User: Here are the two sequences. The target is a globin family profile domain-containing protein from a viral metagenome, possibly one domain of a longer protein. The starting design is a 63-residue minibinder.
Target: MSETDILIEFKTSLINFFDELIDQFPNEGDLIVIRIFLKDQIPIKDIMDIFLLKINKDDQHLKKMVKERNESFFLDHNIFDSLGRDRINHFKKIWRSGNLDQEDKLVIWKWVDLFIHISDKYVKAKNP
Starting design: MSEEEERLEKKAEAMSIYFERQAEASDEFLRLADSGNYTEEDLEDFERVMDALKEEYREEVSQ

This is the structural model for those sequences.
Amino acid sequence: MSETDILIEFKTSLINFFDELIDQFPNEGDLIVIRIFLKDQIPIKDIMDIFLLKINKDDQHLKKMVKERNESFFLDHNIFDSLGRDRINHFKKIWRSGNLDQEDKLVIWKWVDLFIHISDKYVKAKNP
Amino acid sequence: MSEEEERLEKKAEAMSIYFERQAEASDEFLRLADSGNYTEEDLEDFERVMDALKEEYREEVSQ
């Protein structure tokens, strides 16, 4: 599988994730703005490069915390911090407010697992 | 390794600034669309702003 094919998979998966969030929270304009950014504004390679930087930092500490489903760490050091502090603070409020039940949170965790998996494929394709 | 990390940190900062500026433009346009008062000129202005921000970002990270 080529690097380009894996980047397409990453982009498609991210857009699908935010489409699911928008379906559940149709009045959250922040989600629509993020989707526009991912689809039309930013090269997906830049998103992947920064994702890999964050996930591999500190001996893959973030990866370990995601495996443990560590909410406190994830909300403070999440992999999408580059999408603006105000948007991230709003997401933290939604997460903590109880607007997401345990099933919703599990779905989000499984999406994060998928993004990490795709990033691992990307690294293997770059270093055959 | 620290050189590559530094380069990526600069790219992340540039992307964050770019996202915030495009988000402001998107918020303004979504507000107009929600009110029902937007025109074809408003759409053209929005697209022009978004293209300008994209070019600023590409120039910033190409250094």
Where does the binder sit?

Expert: Mostly on target helices, around V33, I34, F37, Q41, D46, I50, L53 and R87, with S82 and L83 alongside. The patch is greasy in the middle, with charged and polar residues around it. Binder helix 1 supplies most contacts: L8, M15 and F19 pack on the target, K11 pairs with target D46 and D49, and D27 pairs with target R87. Helix 2 adds M50, K54 and Y57. All of this, and every outcome below, comes from a structural model: likely, but never tested at the bench.

User: Trial 1 is A23Y/S26D. Both residues are in helix 1; A23 only grazes target V33 and R87, and S26 packs against target V33. Predict the consequence for target engagement.

Expert: Probably much weaker engagement, so the starting design remains the baseline. The model gives no reliable placement for Y23 or D26, so contacts can't explain the drop. One possible reason is that D26 sets a charge beside greasy V33.

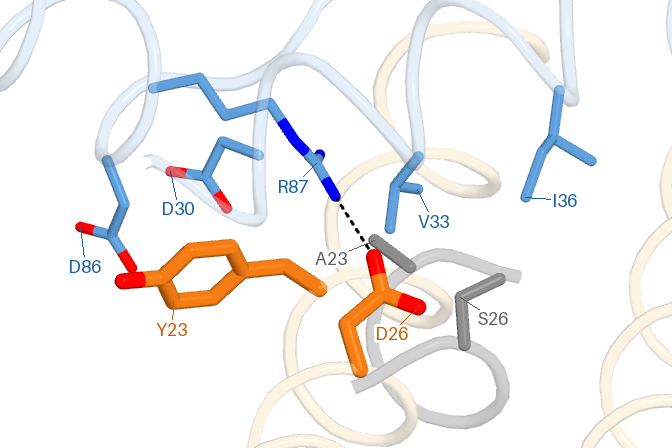
A23Y/S26D, with the old side chains in gray, the new ones in orange and target D30, V33, I36, D86 and R87 in blue. Here and below, any dashes link polar atoms that lie close in one sampled model; the text counts only contacts that most of the models share.

User: Trial 2 is M15N/A23L, also in helix 1. M15 packs on target F37, I42, I47 and I50, while A23 has its slight touch on V33 and R87. Keep the variant or drop it?

Expert: Drop it; predicted binding suffers badly, and the baseline stands. Neither new side chain is placed reliably. Polar N15 probably suits that greasy pocket poorly, though the pair doesn't show how much L23 contributes.

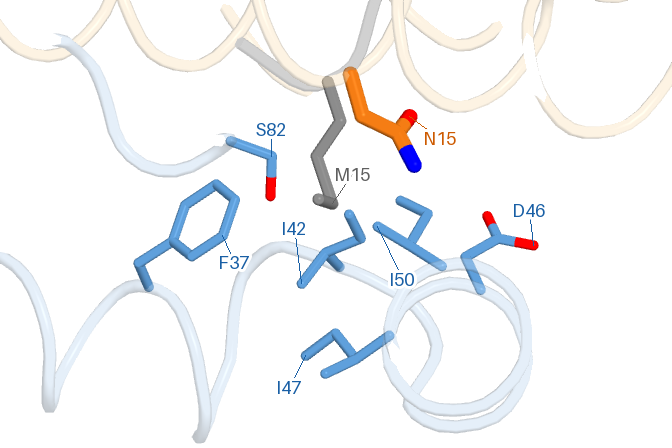
M15N beside target F37, I42, D46, I47, I50 and S82.

User: Trial 3 is F19L/Q22D. In helix 1, F19 packs on target V33, I34, F37, L83 and R87, and Q22 packs on F37. How is the favourability of binding affected?

Expert: It is predicted to go down, so the baseline is unchanged. Again the new contacts can't be read with confidence. Leucine lacks phenylalanine's aromatic ring, which may matter here, but Q22D could share the blame.

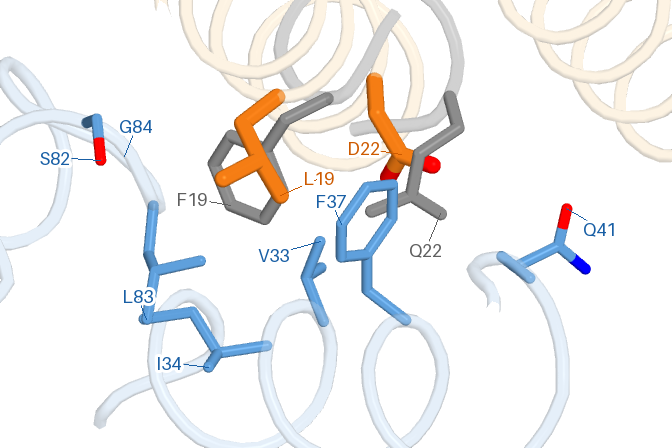
F19L/Q22D beside target V33, I34, F37, Q41, S82, L83 and G84.

User: Trial 4 is A23E/Y57F. A23 grazes V33 and R87; Y57, in helix 2, packs on target I42 and hydrogen-bonds to target D46. What consequence do you predict?

Expert: Probably much weaker engagement; the baseline stays. The new side chains have no dependable positions. Phenylalanine has no hydroxyl, so F57 cannot make the bond to D46, a plausible part of the loss.

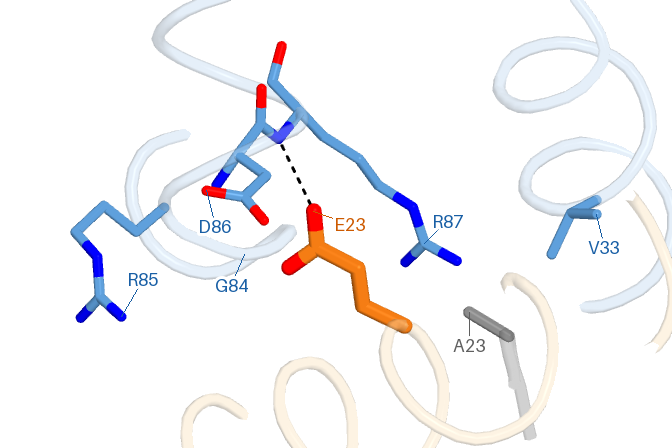
A23E beside target V33, G84, R85, D86 and R87.

User: Trial 5 is L8R/E9R, near the start of helix 1. L8 packs on target L53; E9 packs there too and forms a salt bridge with target K57. Keep or drop?

Expert: Drop it; binding is predicted to suffer heavily, and the baseline holds. The new poses are uncertain, but R9 would put a positive charge where E9 had been pairing with positive K57.

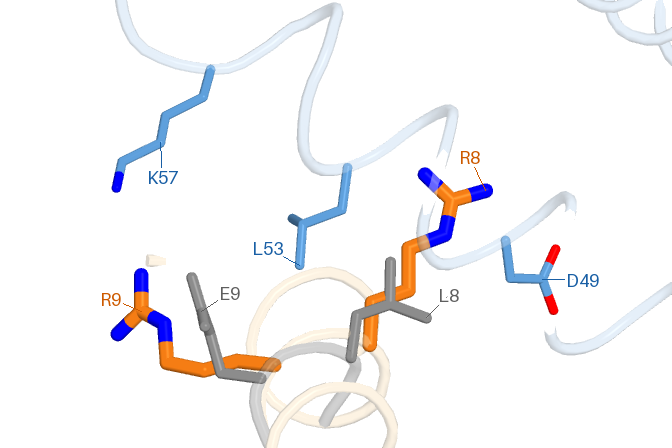
L8R/E9R beside target D49, L53 and K57.

User: Trial 6 is Q22N/D34E. Q22 packs on target F37, and D34, late in helix 1, has no steady target contact. What happens to the favourability of binding?

Expert: It is predicted to go up, so this variant becomes the baseline. N22 still packs on F37, and now also packs on and hydrogen-bonds to target Q41. E34 still touches nothing steadily. Elsewhere, binder E20 gains a salt bridge with target R87, while Y18 loses its bond to the Q41 side chain. The shorter amide at 22 may simply suit polar Q41.

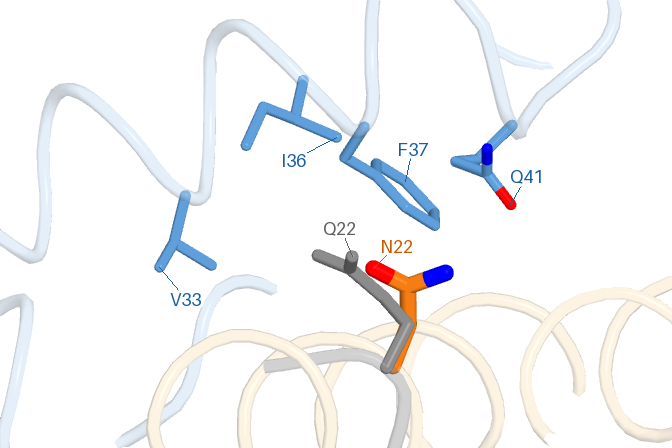
Q22N beside target V33, I36, F37 and Q41.

User: Trial 7 is Y18S/A23I. In helix 1, Y18 packs on target F37, Q41 and I42 and hydrogen-bonds to the backbone of Q41; A23 still grazes V33 and R87. Predict the consequence.

Expert: Probably stronger engagement, and this is the new baseline. S18 keeps only F37, but I23 packs on V33, and binder F29 and L30 now reach target I32 and G29. K11 loses its salt bridge with D49. A greasy side chain at 23 plausibly suits V33, though the two replacements are not separated.

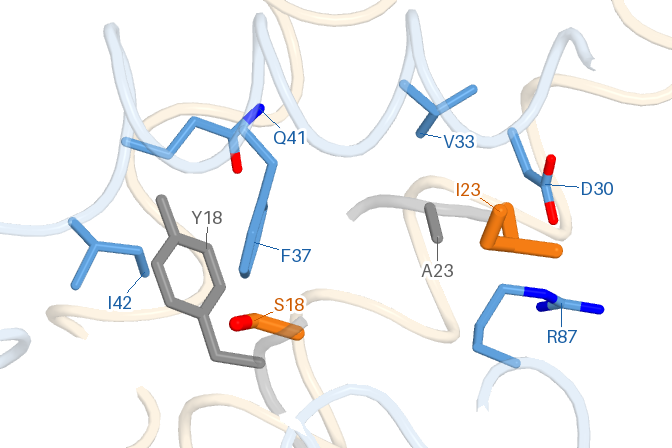
Y18S/A23I beside target D30, V33, F37, Q41, I42 and R87.

User: Trial 8 is F19L/M50L. F19 packs on target V33, I34, F37, L83 and R87. M50, in helix 2, packs on V33, I36 and F37, and its backbone bonds to Q41. Keep or drop?

Expert: Drop it; predicted binding suffers, and the baseline remains. L19 loses V33 and R87, and L50 only brushes Q41. Smaller L19 probably fills less of the site, but L50 gives up contact as well.

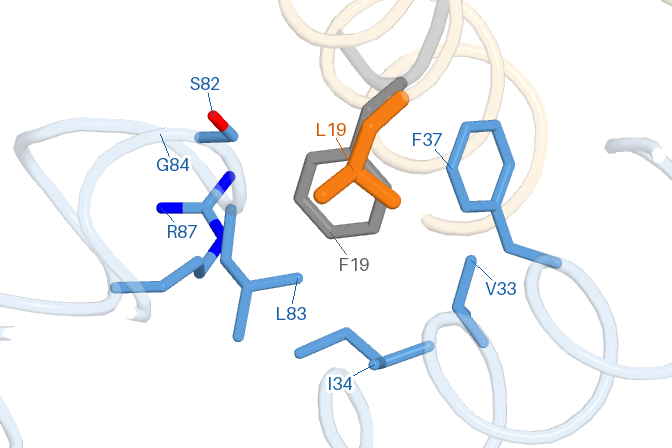
F19L beside target V33, I34, F37, S82, L83, G84 and R87.

User: Trial 9 is S18V/Y38F. S18 packs on target F37; Y38, in the loop between the helices, packs on target I32. How does the favourability change?

Expert: It is predicted to fall a long way, leaving the baseline in place. V18 scarcely meets F37, and F38 has no steady contact. F29 and L30 lose their target packing too. These losses fit the drop, but not one cause.

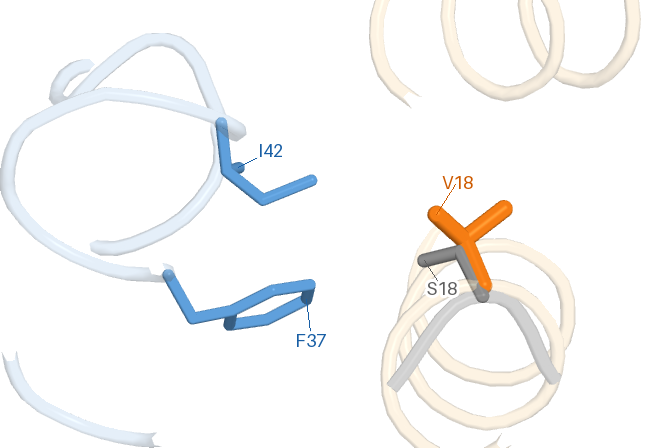
S18V beside target F37 and I42.

User: Trial 10 is A12G/F19W, both in helix 1. A12 packs on target I50, and F19 has its five-residue contact. What consequence do you predict?

Expert: Probably much weaker engagement; the baseline is kept. W19 retains every F19 contact and adds a hydrogen bond to the backbone of L83, so its own contacts don't explain the result. G12 barely meets I50, and binder E5 and L8 lose L53. Glycine tends to loosen helices, which may contribute.

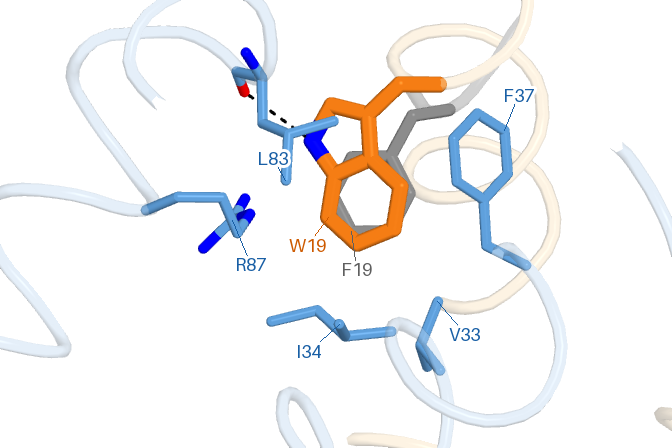
F19W beside target V33, I34, F37, L83 and R87.

User: Trial 11 is A12D/M15F/M50L. A12 packs on target I50 and M15 on F37. M50 packs on V33, I36 and F37, with its backbone bonded to Q41. Keep or drop?

Expert: Keep it; predicted binding improves, and this becomes the baseline. D12 forms a salt bridge with target K54, hydrogen-bonds to S82 and packs on L53. F15 spreads over F37, L38, I42, I50, S82 and L83. L50 keeps I36 and the backbone bond. The larger aromatic at 15 likely helps cover the greasy patch, but credit belongs to the trio.

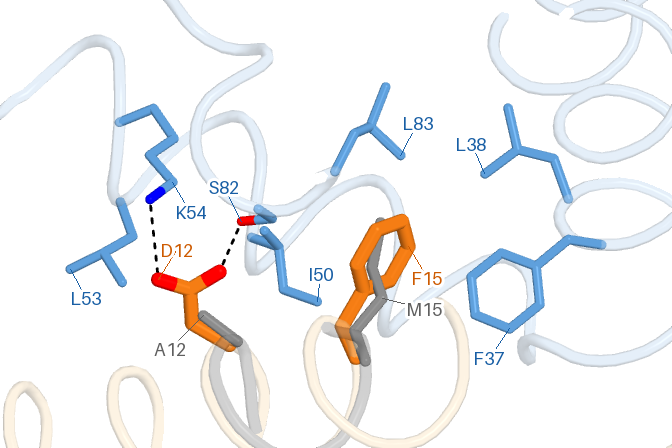
A12D/M15F beside target F37, L38, I50, L53, K54, S82 and L83.

User: Trial 12 is D12A/F19L/Y38A. D12 and F19 have the contacts already described; Y38 packs on target I32 and hydrogen-bonds to the backbone of P26. Where does the favourability go?

Expert: Down, by prediction, so the baseline stays. A12 returns to I50 without the salt bridge, L19 loses V33 and R87, and A38 touches nothing steadily. Each replacement removes contacts, so the loss can't be pinned on one.

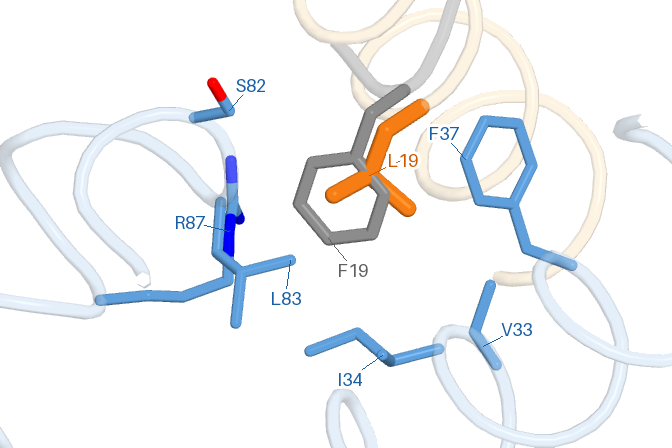
F19L beside target V33, I34, F37, S82, L83 and R87.

User: Trial 13 is L8F/L30G/E47R. L8 packs on target D49 and L53, L30 in helix 1 on G29 and D30, and E47 in helix 2 on I36. Predict the consequence.

Expert: Probably weaker engagement, with no change of baseline. F8 keeps both contacts, whereas G30 and R47 have none that are steady. Glycine has no side chain to pack, a likely part of the loss.

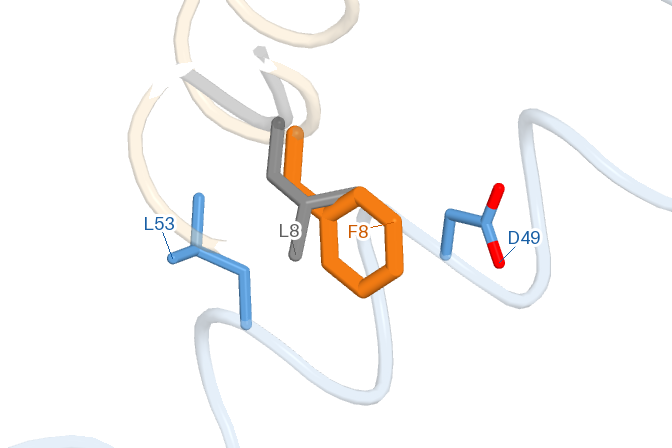
L8F beside target D49 and L53.

User: Trial 14 is L32I/Y38V/A52I. L32 in helix 1 and A52 in helix 2 lack steady target contacts; Y38 holds I32 and the P26 backbone. Keep or drop?

Expert: Drop it; binding is predicted to suffer, and the baseline holds. I32 and I52 of the binder still touch nothing steadily, and V38 loses both Y38 contacts. Valine cannot replace tyrosine's hydroxyl, which may explain part of this.

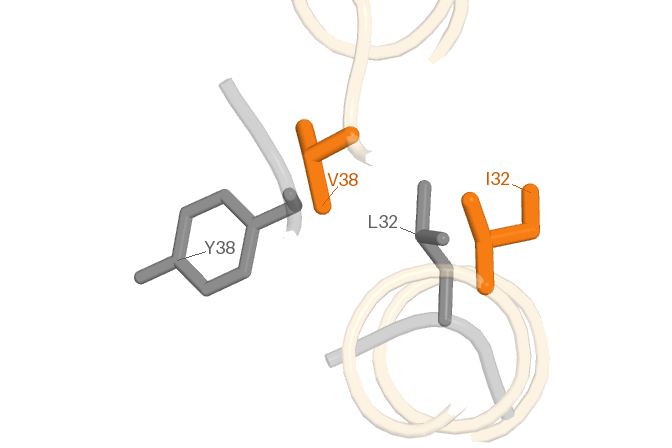
Y38V/L32I, with the old binder laid onto the new pose and no target residue close enough to be drawn.

User: Trial 15 is Y38Q/L50F. Y38 has those same loop contacts; L50 packs on target I36, with its backbone bonded to Q41. How is the favourability affected?

Expert: It is predicted to drop, so the baseline is retained. Q38 has no steady contact. F50 keeps the backbone bond but loses I36, so the larger ring seems not to fit there as leucine does.

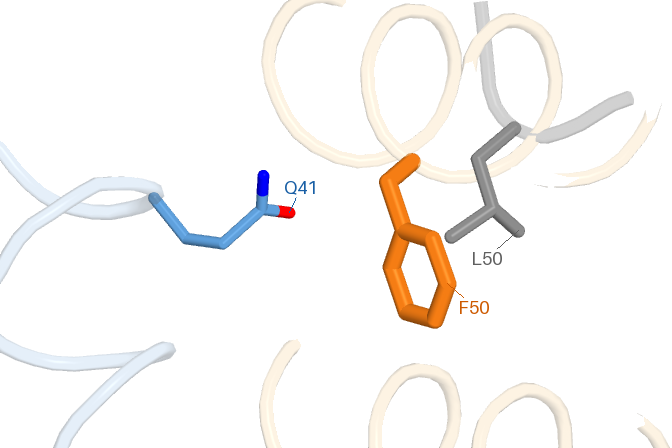
L50F, with the old binder laid onto the new pose, beside target Q41.

User: Trial 16 is E34R/L43I/K54R. E34 grazes target N27; in helix 2, L43 grazes I32 and K54 grazes Q41. What consequence do you predict?

Expert: Probably much weaker engagement; the baseline stands. R34 and I43 lose their slight touches, yet R54 packs on Q41 and hydrogen-bonds to the backbone of D40. The contacts don't account for so large a loss.

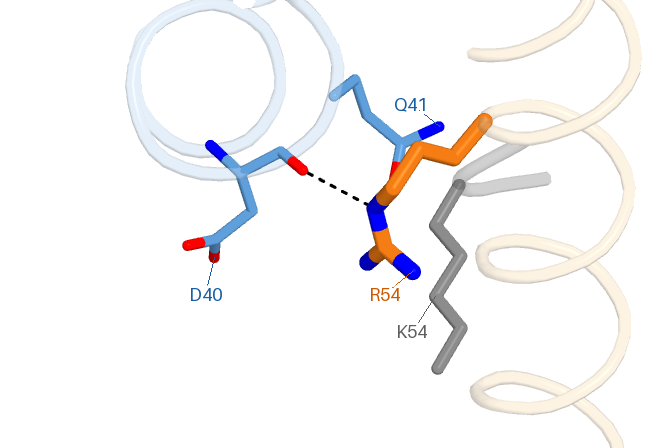
K54R beside target D40 and Q41.

User: Trial 17 is L8A/K11R/G36S. L8 packs on target D49 and L53; K11 packs on D46 and I50 and pairs with D46 and D49; G36, in the loop, grazes N27. Keep or drop?

Expert: Drop it; predicted binding suffers, and the baseline is unchanged. A8 still meets D49 and L53, but R11 keeps only the D46 salt bridge, and S36 has no steady contact. Losing one charge pair may be part of it.

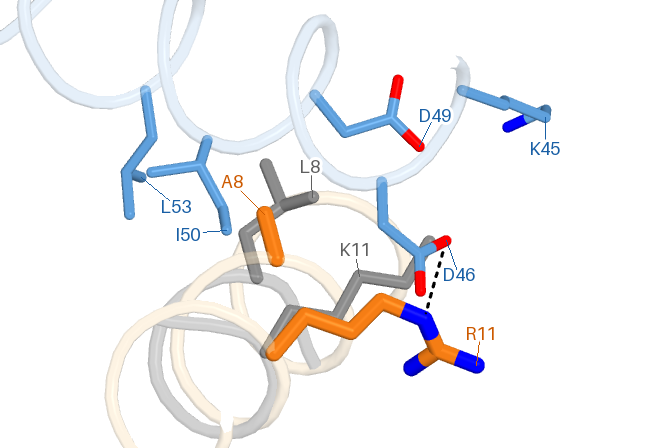
L8A/K11R beside target K45, D46, D49, I50 and L53.

User: Which design now leads?

Expert: The trial 11 variant, predicted to bind far better than the start. It carries A12D, M15F, Y18S, Q22N, A23I, D34E and M50L.
Best design: MSEEEERLEKKDEAFSISFERNIEASDEFLRLAESGNYTEEDLEDFERVLDALKEEYREEVSQ

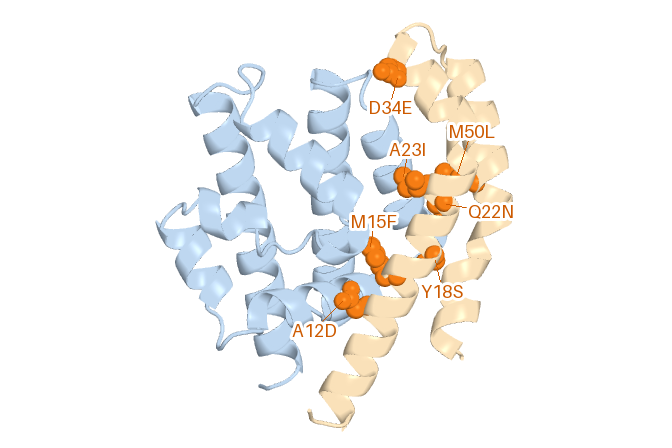
The whole complex, with the target in pale blue, the binder in pale orange and the side chains that differ from the start as orange spheres.

User: What does this target want from a binder?

Expert: The predictions favor a greasy, partly aromatic stripe along helix 1. Keep phenylalanine at 19: leucine came out worse in three combinations, and tryptophan fared badly alongside A12G. Position 15 favors a large greasy residue, phenylalanine in the best design, and asparagine looks risky. Position 23 appears to take isoleucine; tyrosine, leucine and glutamate all sat in losing combinations. Leucine at 8 suits L53.

Around that stripe, match charge and polarity. Lysine at 11 faces D46 and D49, aspartate at 12 faces K54 and S82, and asparagine at 22 meets Q41. Avoid positive charge at 9, near K57. Serine at 18 is enough in the best design.

Beyond helix 1, keep tyrosine at 38, since phenylalanine, alanine, valine and glutamine all lost its contacts, and tyrosine at 57 for I42 and D46. Leucine at 50 works in the best design, while phenylalanine there loses I36. Since every trial combined replacements, these are leanings for single positions, not proofs.